Q: The target is a DUF4397 domain-containing protein from Chlorobiales.

Target sequence: MTRLFLYQTIVFSLLGLSWAACGNGLEPDFRAESANARGRFRGTITFRNWPPPVPDSLQPDSLRELLFVVYRTPPSAALFLDPNNLADTIFLRRAFYRPTFQIDREIAAGTYQYVAVAQQFRGFVLDPNNWRPVGVFGGSPSNPTGAPMVIQPNQITTNVDIDVDFWRPLPFPR

Starting minibinder: SELVFQMRFLVRLLMRAAEEGIREIKESGDTSPEARRELRANYAKYRELAPVNAELERMEEAERARRAQ

Computed backbone of the complex, before any changes:
Amino acid sequence: MTRLFLYQTIVFSLLGLSWAACGNGLEPDFRAESANARGRFRGTITFRNWPPPVPDSLQPDSLRELLFVVYRTPPSAALFLDPNNLADTIFLRRAFYRPTFQIDREIAAGTYQYVAVAQQFRGFVLDPNNWRPVGVFGGSPSNPTGAPMVIQPNQITTNVDIDVDFWRPLPFPR
Amino acid sequence: SELVFQMRFLVRLLMRAAEEGIREIKESGDTSPEARRELRANYAKYRELAPVNAELERMEEAERARRAQ
Repeated sequence: MTRLFLYQTIVFSLLGLSWAACGNGLEPDFRAESANARGRFRGTITFRNWPPPVPDSLQPDSLRELLFVVYRTPPSAALFLDPNNLADTIFLRRAFYRPTFQIDREIAAGTYQYVAVAQQFRGFVLDPNNWRPVGVFGGSPSNPTGAPMVIQPNQITTNVDIDVDFWRPLPFPR
Repeated sequence: SELVFQMRFLVRLLMRAAEEGIREIKESGDTSPEARRELRANYAKYRELAPVNAELERMEEAERARRAQ
């Protein structure tokens, strides 16, 4: 779903560029420059202790939604769902009850201070109090912010690995 | 109004995710118990958020109308 929204935005932008670049000497340069440069990141989310499954007619209260999130700065609990700080997200419903999920994504070059998996464990999806981190890149109970993910232009950052343990949620970094 | 915009953006993002999940399962023809559970969850998510989206849209339009006066 995030891909569809991004594709719509990209298509409109590319249509504008294509119009402006009609002609051999005016074609846009799609090679990355440092100001517009993009990189890529790859890693594995490993899941342990999934909440118990329920009959098909029910949805477990404790696993209502699951997101992989990349934030520019560490969020507070109250502003966890702030779209202005969210640089990337993956909806992890397709990962439910699997042992792992593979990440392979493109993103603007830069440093991202908080990379995590968050669980909606109750209630309404738009209430930040119903969400908790369950895995943080480089994170631990003593370091709930984790480590920054650094994306270099035209390079692949590997080993963006997150251990998710649904029995060991972490506090929000602020 | 900034809060309304932020909430509407997030709501629309979640609704598009549910719609895409529904479409992918239907197009794949996957009828496994896992696929049926996912389909039901996506429909439930959409039903939960659609009235919220409609209300946020009305609030945003009302705010625009007031600013245009």

A: All structures and effects here are computed rather than measured, with each outcome drawn from a comparison of predicted interfaces.

Q: What does Lys45Pro, in the binder's second helix, do?

A: It ranks worse than the starting design. Neither is placed on the target with confidence, so contacts cannot explain the difference. Proline lacks the backbone hydrogen that a helix uses for hydrogen bonding, which may contribute.

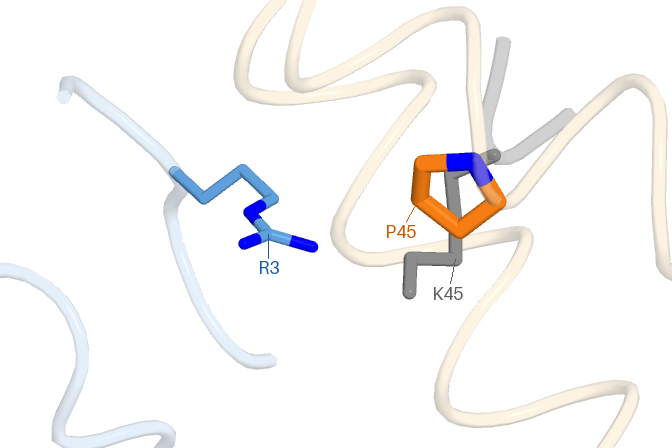
Lys45Pro near target Arg3, with the old binder laid onto the new pose; the old side chain is gray, the new one orange and the target's residues blue. Throughout, dashed lines are the polar contacts of just the one model drawn; the discussion ignores those that don't recur across predictions.

Q: And Lys45His, at the same position?

A: This is also predicted to be deleterious, again without a reliable pose. Both replacements give up a long, positively charged side chain, which suggests that lysine itself is useful here. Lys45 stays.

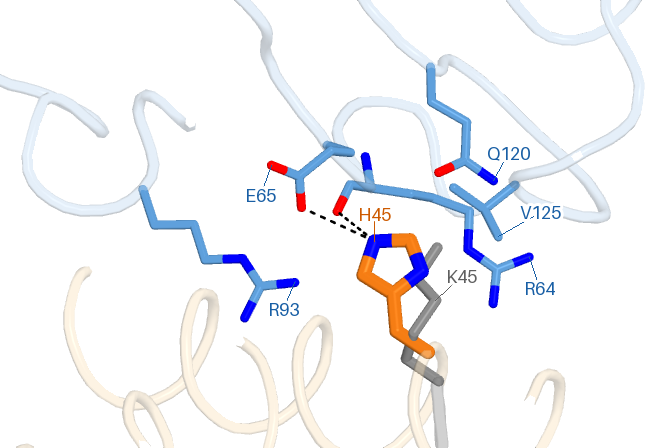
Lys45His with target Arg64, Glu65, Arg93, Gln120 and Val125.

Q: What about Leu14Ile together with Glu20Ile, in the first helix?

A: The pair is inferior to the starting design by the score and is dropped. The binder's placement remains uncertain, so there are no contacts to interpret. Isoleucine branches close to the backbone and suits helices less well than leucine, but the loss cannot be assigned to either substitution.

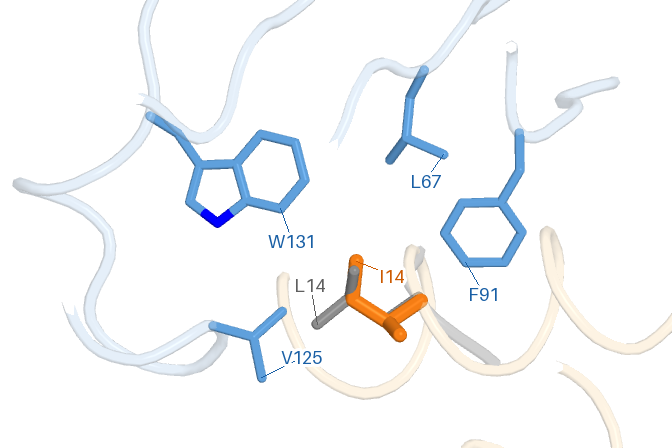
Leu14Ile with target Leu67, Phe91, Val125 and Trp131, the old binder laid onto the new pose.

Q: How does Ala41His, in the second helix, fare?

A: It is predicted to be beneficial, and the variant becomes the best design so far. The binder now has a defined position. Its His41 lies against target Arg64 and Arg93, hydrogen bonding to the backbone of Arg64 and to Arg93. Alanine's methyl group can form no such bonds, so the larger, polar ring probably provides an anchor.

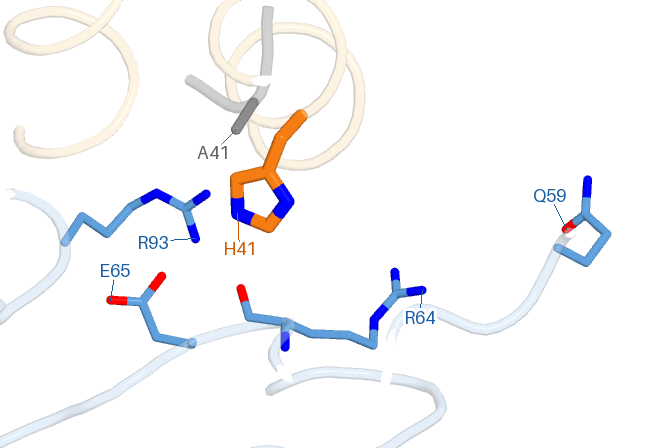
Ala41His with target Gln59, Arg64, Glu65 and Arg93.

Q: What happens with Glu48Phe, further along that helix?

A: It ranks far worse than the best design so far. Binder Glu48 rests against target Phe124, whereas the variant has no dependable placement at all. Pairing two aromatic rings can look attractive, but this site may not accommodate a rigid ring, or may need glutamate's charge. Glu48 is retained.

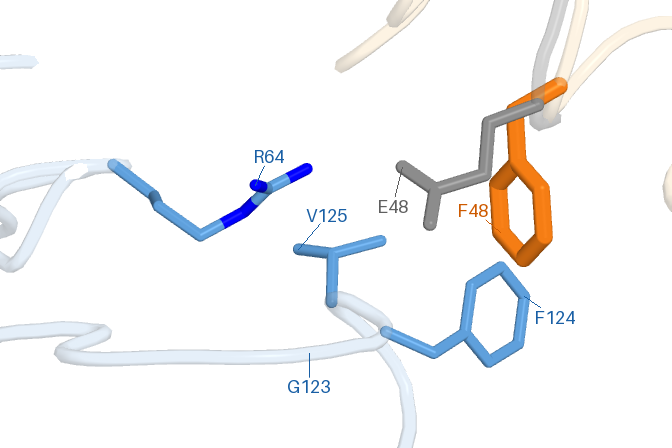
Glu48Phe laid onto the earlier design's pose, with target Arg64, Gly123, Phe124 and Val125.

Q: And Val52Met, one helical turn later?

A: That is predicted to be damaging and is set aside. Binder Val52 also touches target Phe124, and with methionine the pose becomes uncertain. A compact hydrophobic side chain may fit against that ring better than a long, flexible one.

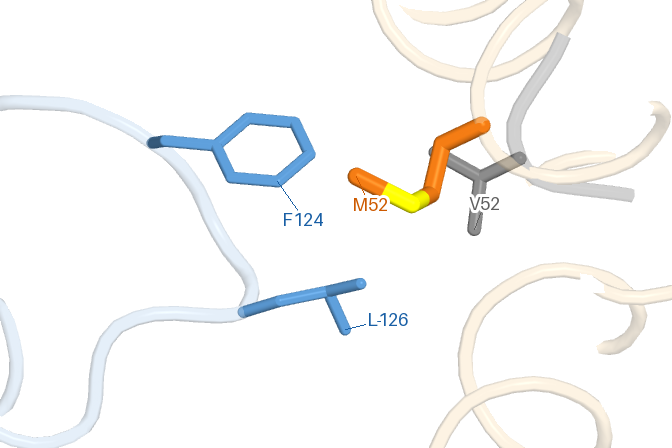
Val52Met with target Phe124 and Leu126.

Q: What comes of combining His41Gln and Val52Asn?

A: The variant is far inferior by the score, so His41 and Val52 stay. It replaces both the histidine that bonds to target Arg64 and Arg93 and the valine that meets target Phe124, and no trustworthy pose remains. Glutamine may not reproduce the ring's geometry, and polar asparagine may be a poor partner for phenylalanine. Either or both could be responsible.

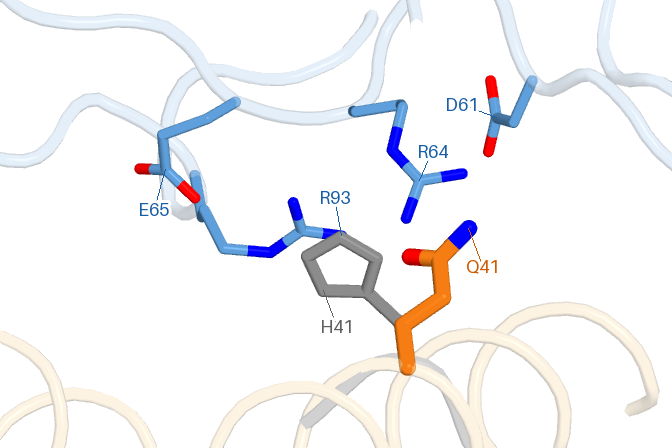
His41Gln laid onto the earlier design's pose, with target Asp61, Arg64, Glu65 and Arg93.

Q: Back in the first helix, what does Gln6Asp do?

A: It is predicted to be advantageous and is carried forward. Binder Gln6 lies against target Pro83; aspartate keeps that contact and adds a hydrogen bond to target Asn84. There are apparent costs: its negative charge sits near target Asp82, and as the binder shifts, its Leu49 leaves target Leu126. The new hydrogen bond plausibly outweighs them.

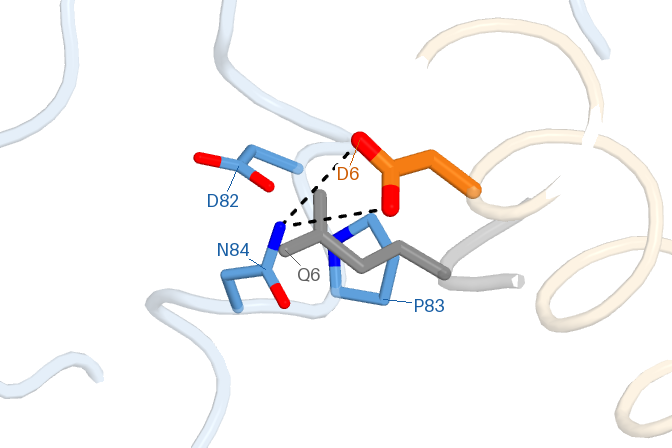
Gln6Asp with target Asp82, Pro83 and Asn84.

Q: How about Phe9Met in the first helix with Asn42Ser in the second?

A: Together they rank worse, and neither is kept. Methionine touches target Pro83 as phenylalanine does, while serine meets target Arg93 and hydrogen bonds to it, where Asn42 has no consistent partner. The binder also moves. Its Leu10 gains target Pro83 and its Glu38 gains target Arg94, but Glu38 loses a salt bridge to target Arg93, and binder Leu14 parts from target Val125. Those losses may matter more than the gains.

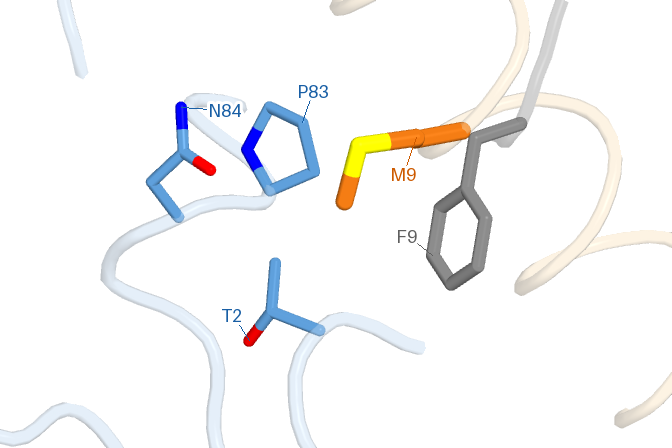
Phe9Met with target Thr2, Pro83 and Asn84.

Q: What is the prediction for Leu49Phe, in the second helix?

A: It is predicted to be strongly deleterious, so leucine remains. Binder Leu49 sits against target Phe124, and the variant cannot be placed reliably. Taken with the results at binder positions 48 and 52, this suggests that the surface around Phe124 has little tolerance for extra bulk.

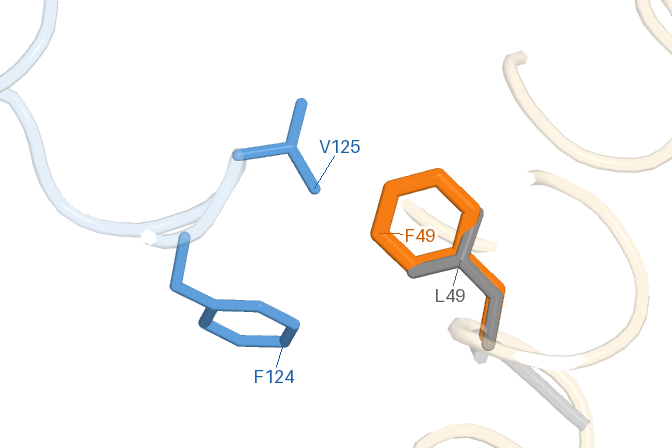
Leu49Phe laid onto the earlier design's pose, with target Phe124 and Val125.

Q: And the same exchange in the first helix, Leu14Phe?

A: This ranks far better and becomes the best design so far. Leucine contacts target Phe91 and Val125; phenylalanine keeps both and also reaches target Leu67 and Trp131. The pose adjusts, bringing binder Leu10 against target Pro83. The likely explanation is that these residues around position 14 form a hydrophobic, partly aromatic pocket, which a broad ring fills more completely than leucine does.

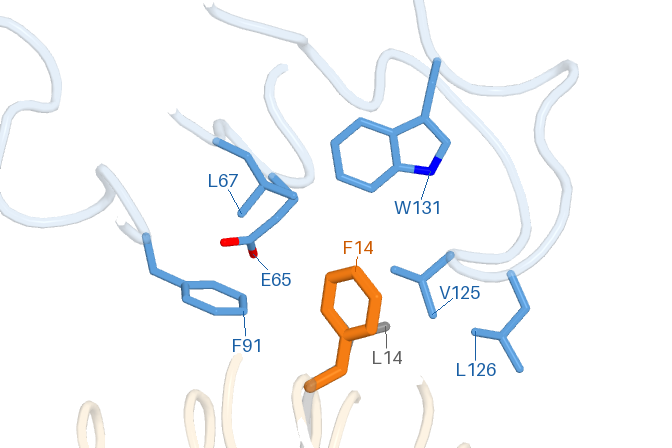
Leu14Phe with target Glu65, Leu67, Phe91, Val125, Leu126 and Trp131.

Q: What does Glu20Ile do on its own?

A: It is inferior by the score and is not adopted. Glu20, in the binder's first helix, leans on target Leu26, while isoleucine finds no lasting contact in the shifted pose. Losing that contact may explain the result: making a residue hydrophobic does not ensure that it meets a hydrophobic neighbor.

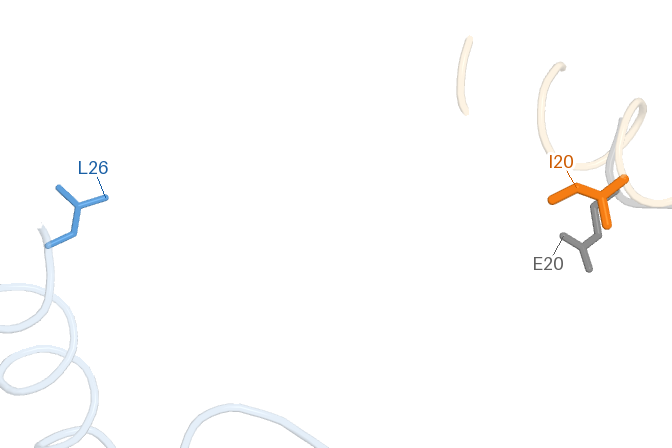
Glu20Ile with target Leu26.

Q: What about Val11Ala with Leu13Met, both in the first helix?

A: The pair is predicted to be beneficial, and both are carried forward. Valine sits against target Leu126, which alanine only grazes. Leucine contacts target Pro28 and Phe91, while methionine keeps only Phe91. As the pose shifts, binder Leu49 regains target Leu126, and binder His41 no longer rests against target Arg64. A smaller residue at position 11 might let the helices settle differently, but the contacts do not clearly explain the gain, and neither substitution can take the credit alone.

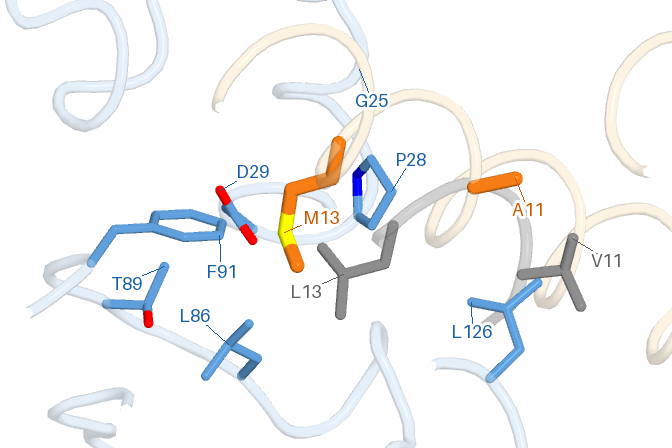
Leu13Met and Val11Ala with target Gly25, Pro28, Asp29, Leu86, Thr89, Phe91 and Leu126.

Q: How do Ala18Phe and Ile22Arg, in that same helix, fare together?

A: They are predicted to be severely damaging and are discarded. Binder Ala18 just brushes target Arg93, whereas phenylalanine presses against target Phe91 and Arg93. Position 22 has no stable target contact before or after. In the altered pose, binder Glu38 forms a salt bridge with target Arg94 and binder Asn42 meets Arg93. However, binder Asp6 and Leu10 both lose target Pro83, although Asp6 also escapes the like charge of target Asp82. The variant may be levering the first helix away from a valuable patch.

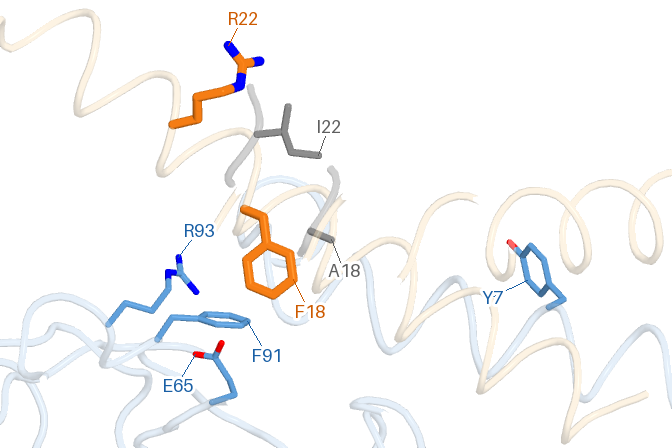
Ala18Phe and Ile22Arg with target Tyr7, Glu65, Phe91 and Arg93.

Q: And Ala18Phe paired with Glu38Gln, in the second helix?

A: This ranks worse than the best design so far, which stands. Here the phenylalanine only skims target Glu65. Binder Glu38 lies against target Arg93 and forms a salt bridge with it, but neutral glutamine has no persistent partner, and binder His41 also slips off Arg93 as the pose moves. The lost charge pair is a plausible cause, though Ala18Phe appears in both of these losing variants and may share the blame.

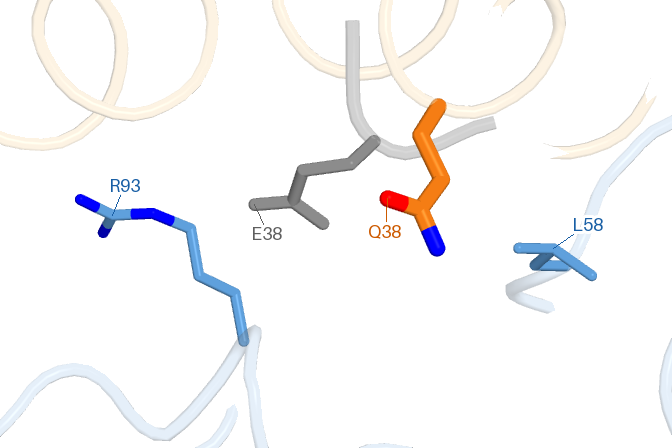
Glu38Gln with target Leu58 and Arg93.

Q: Which design is best overall?

A: It is the one carrying Gln6Asp, Val11Ala, Leu13Met, Leu14Phe and Ala41His. It ranks far better than the starting design, and its interface is predicted with confidence.

Final sequence: SELVFDMRFLARMFMRAAEEGIREIKESGDTSPEARRELRHNYAKYRELAPVNAELERMEEAERARRAQ

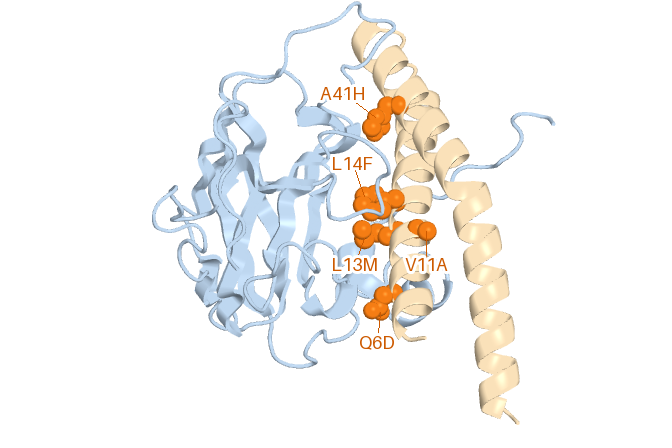
The whole final complex, with the target pale blue, the binder pale orange and the side chains that differ from the start as orange spheres.

Q: What does this target want from a binder?

A: The predictions favor a hydrophobic center flanked by polar anchors. In the binder's first helix, that means an aromatic ring at position 14, set among target Leu67, Phe91, Val125, Leu126 and Trp131. Binder Met13 and Ala17 add cover for Phe91, and Leu10 meets target Leu81 and Pro83. Position 6 suits a short hydrogen bond acceptor for target Asn84.

In the second helix, they favor histidine at 41, bonding to the backbone of target Arg64 and lying against target Arg93, which binder Asn42 also hydrogen bonds to. Charges are complementary: binder Arg37 pairs with target Asp56, binder Glu38 with target Arg93, and binder Lys45 with target Glu65. That lysine also bonds to target Gln120 and the Arg64 backbone. Binder Glu48, Leu49 and Val52 gather around target Phe124.

The predictions argue against larger side chains at 48, 49 and 52, proline or histidine at 45, and isoleucine at 20. Phenylalanine at 18 and glutamine at 38 or 41 also look unfavorable, though they appear only alongside other substitutions.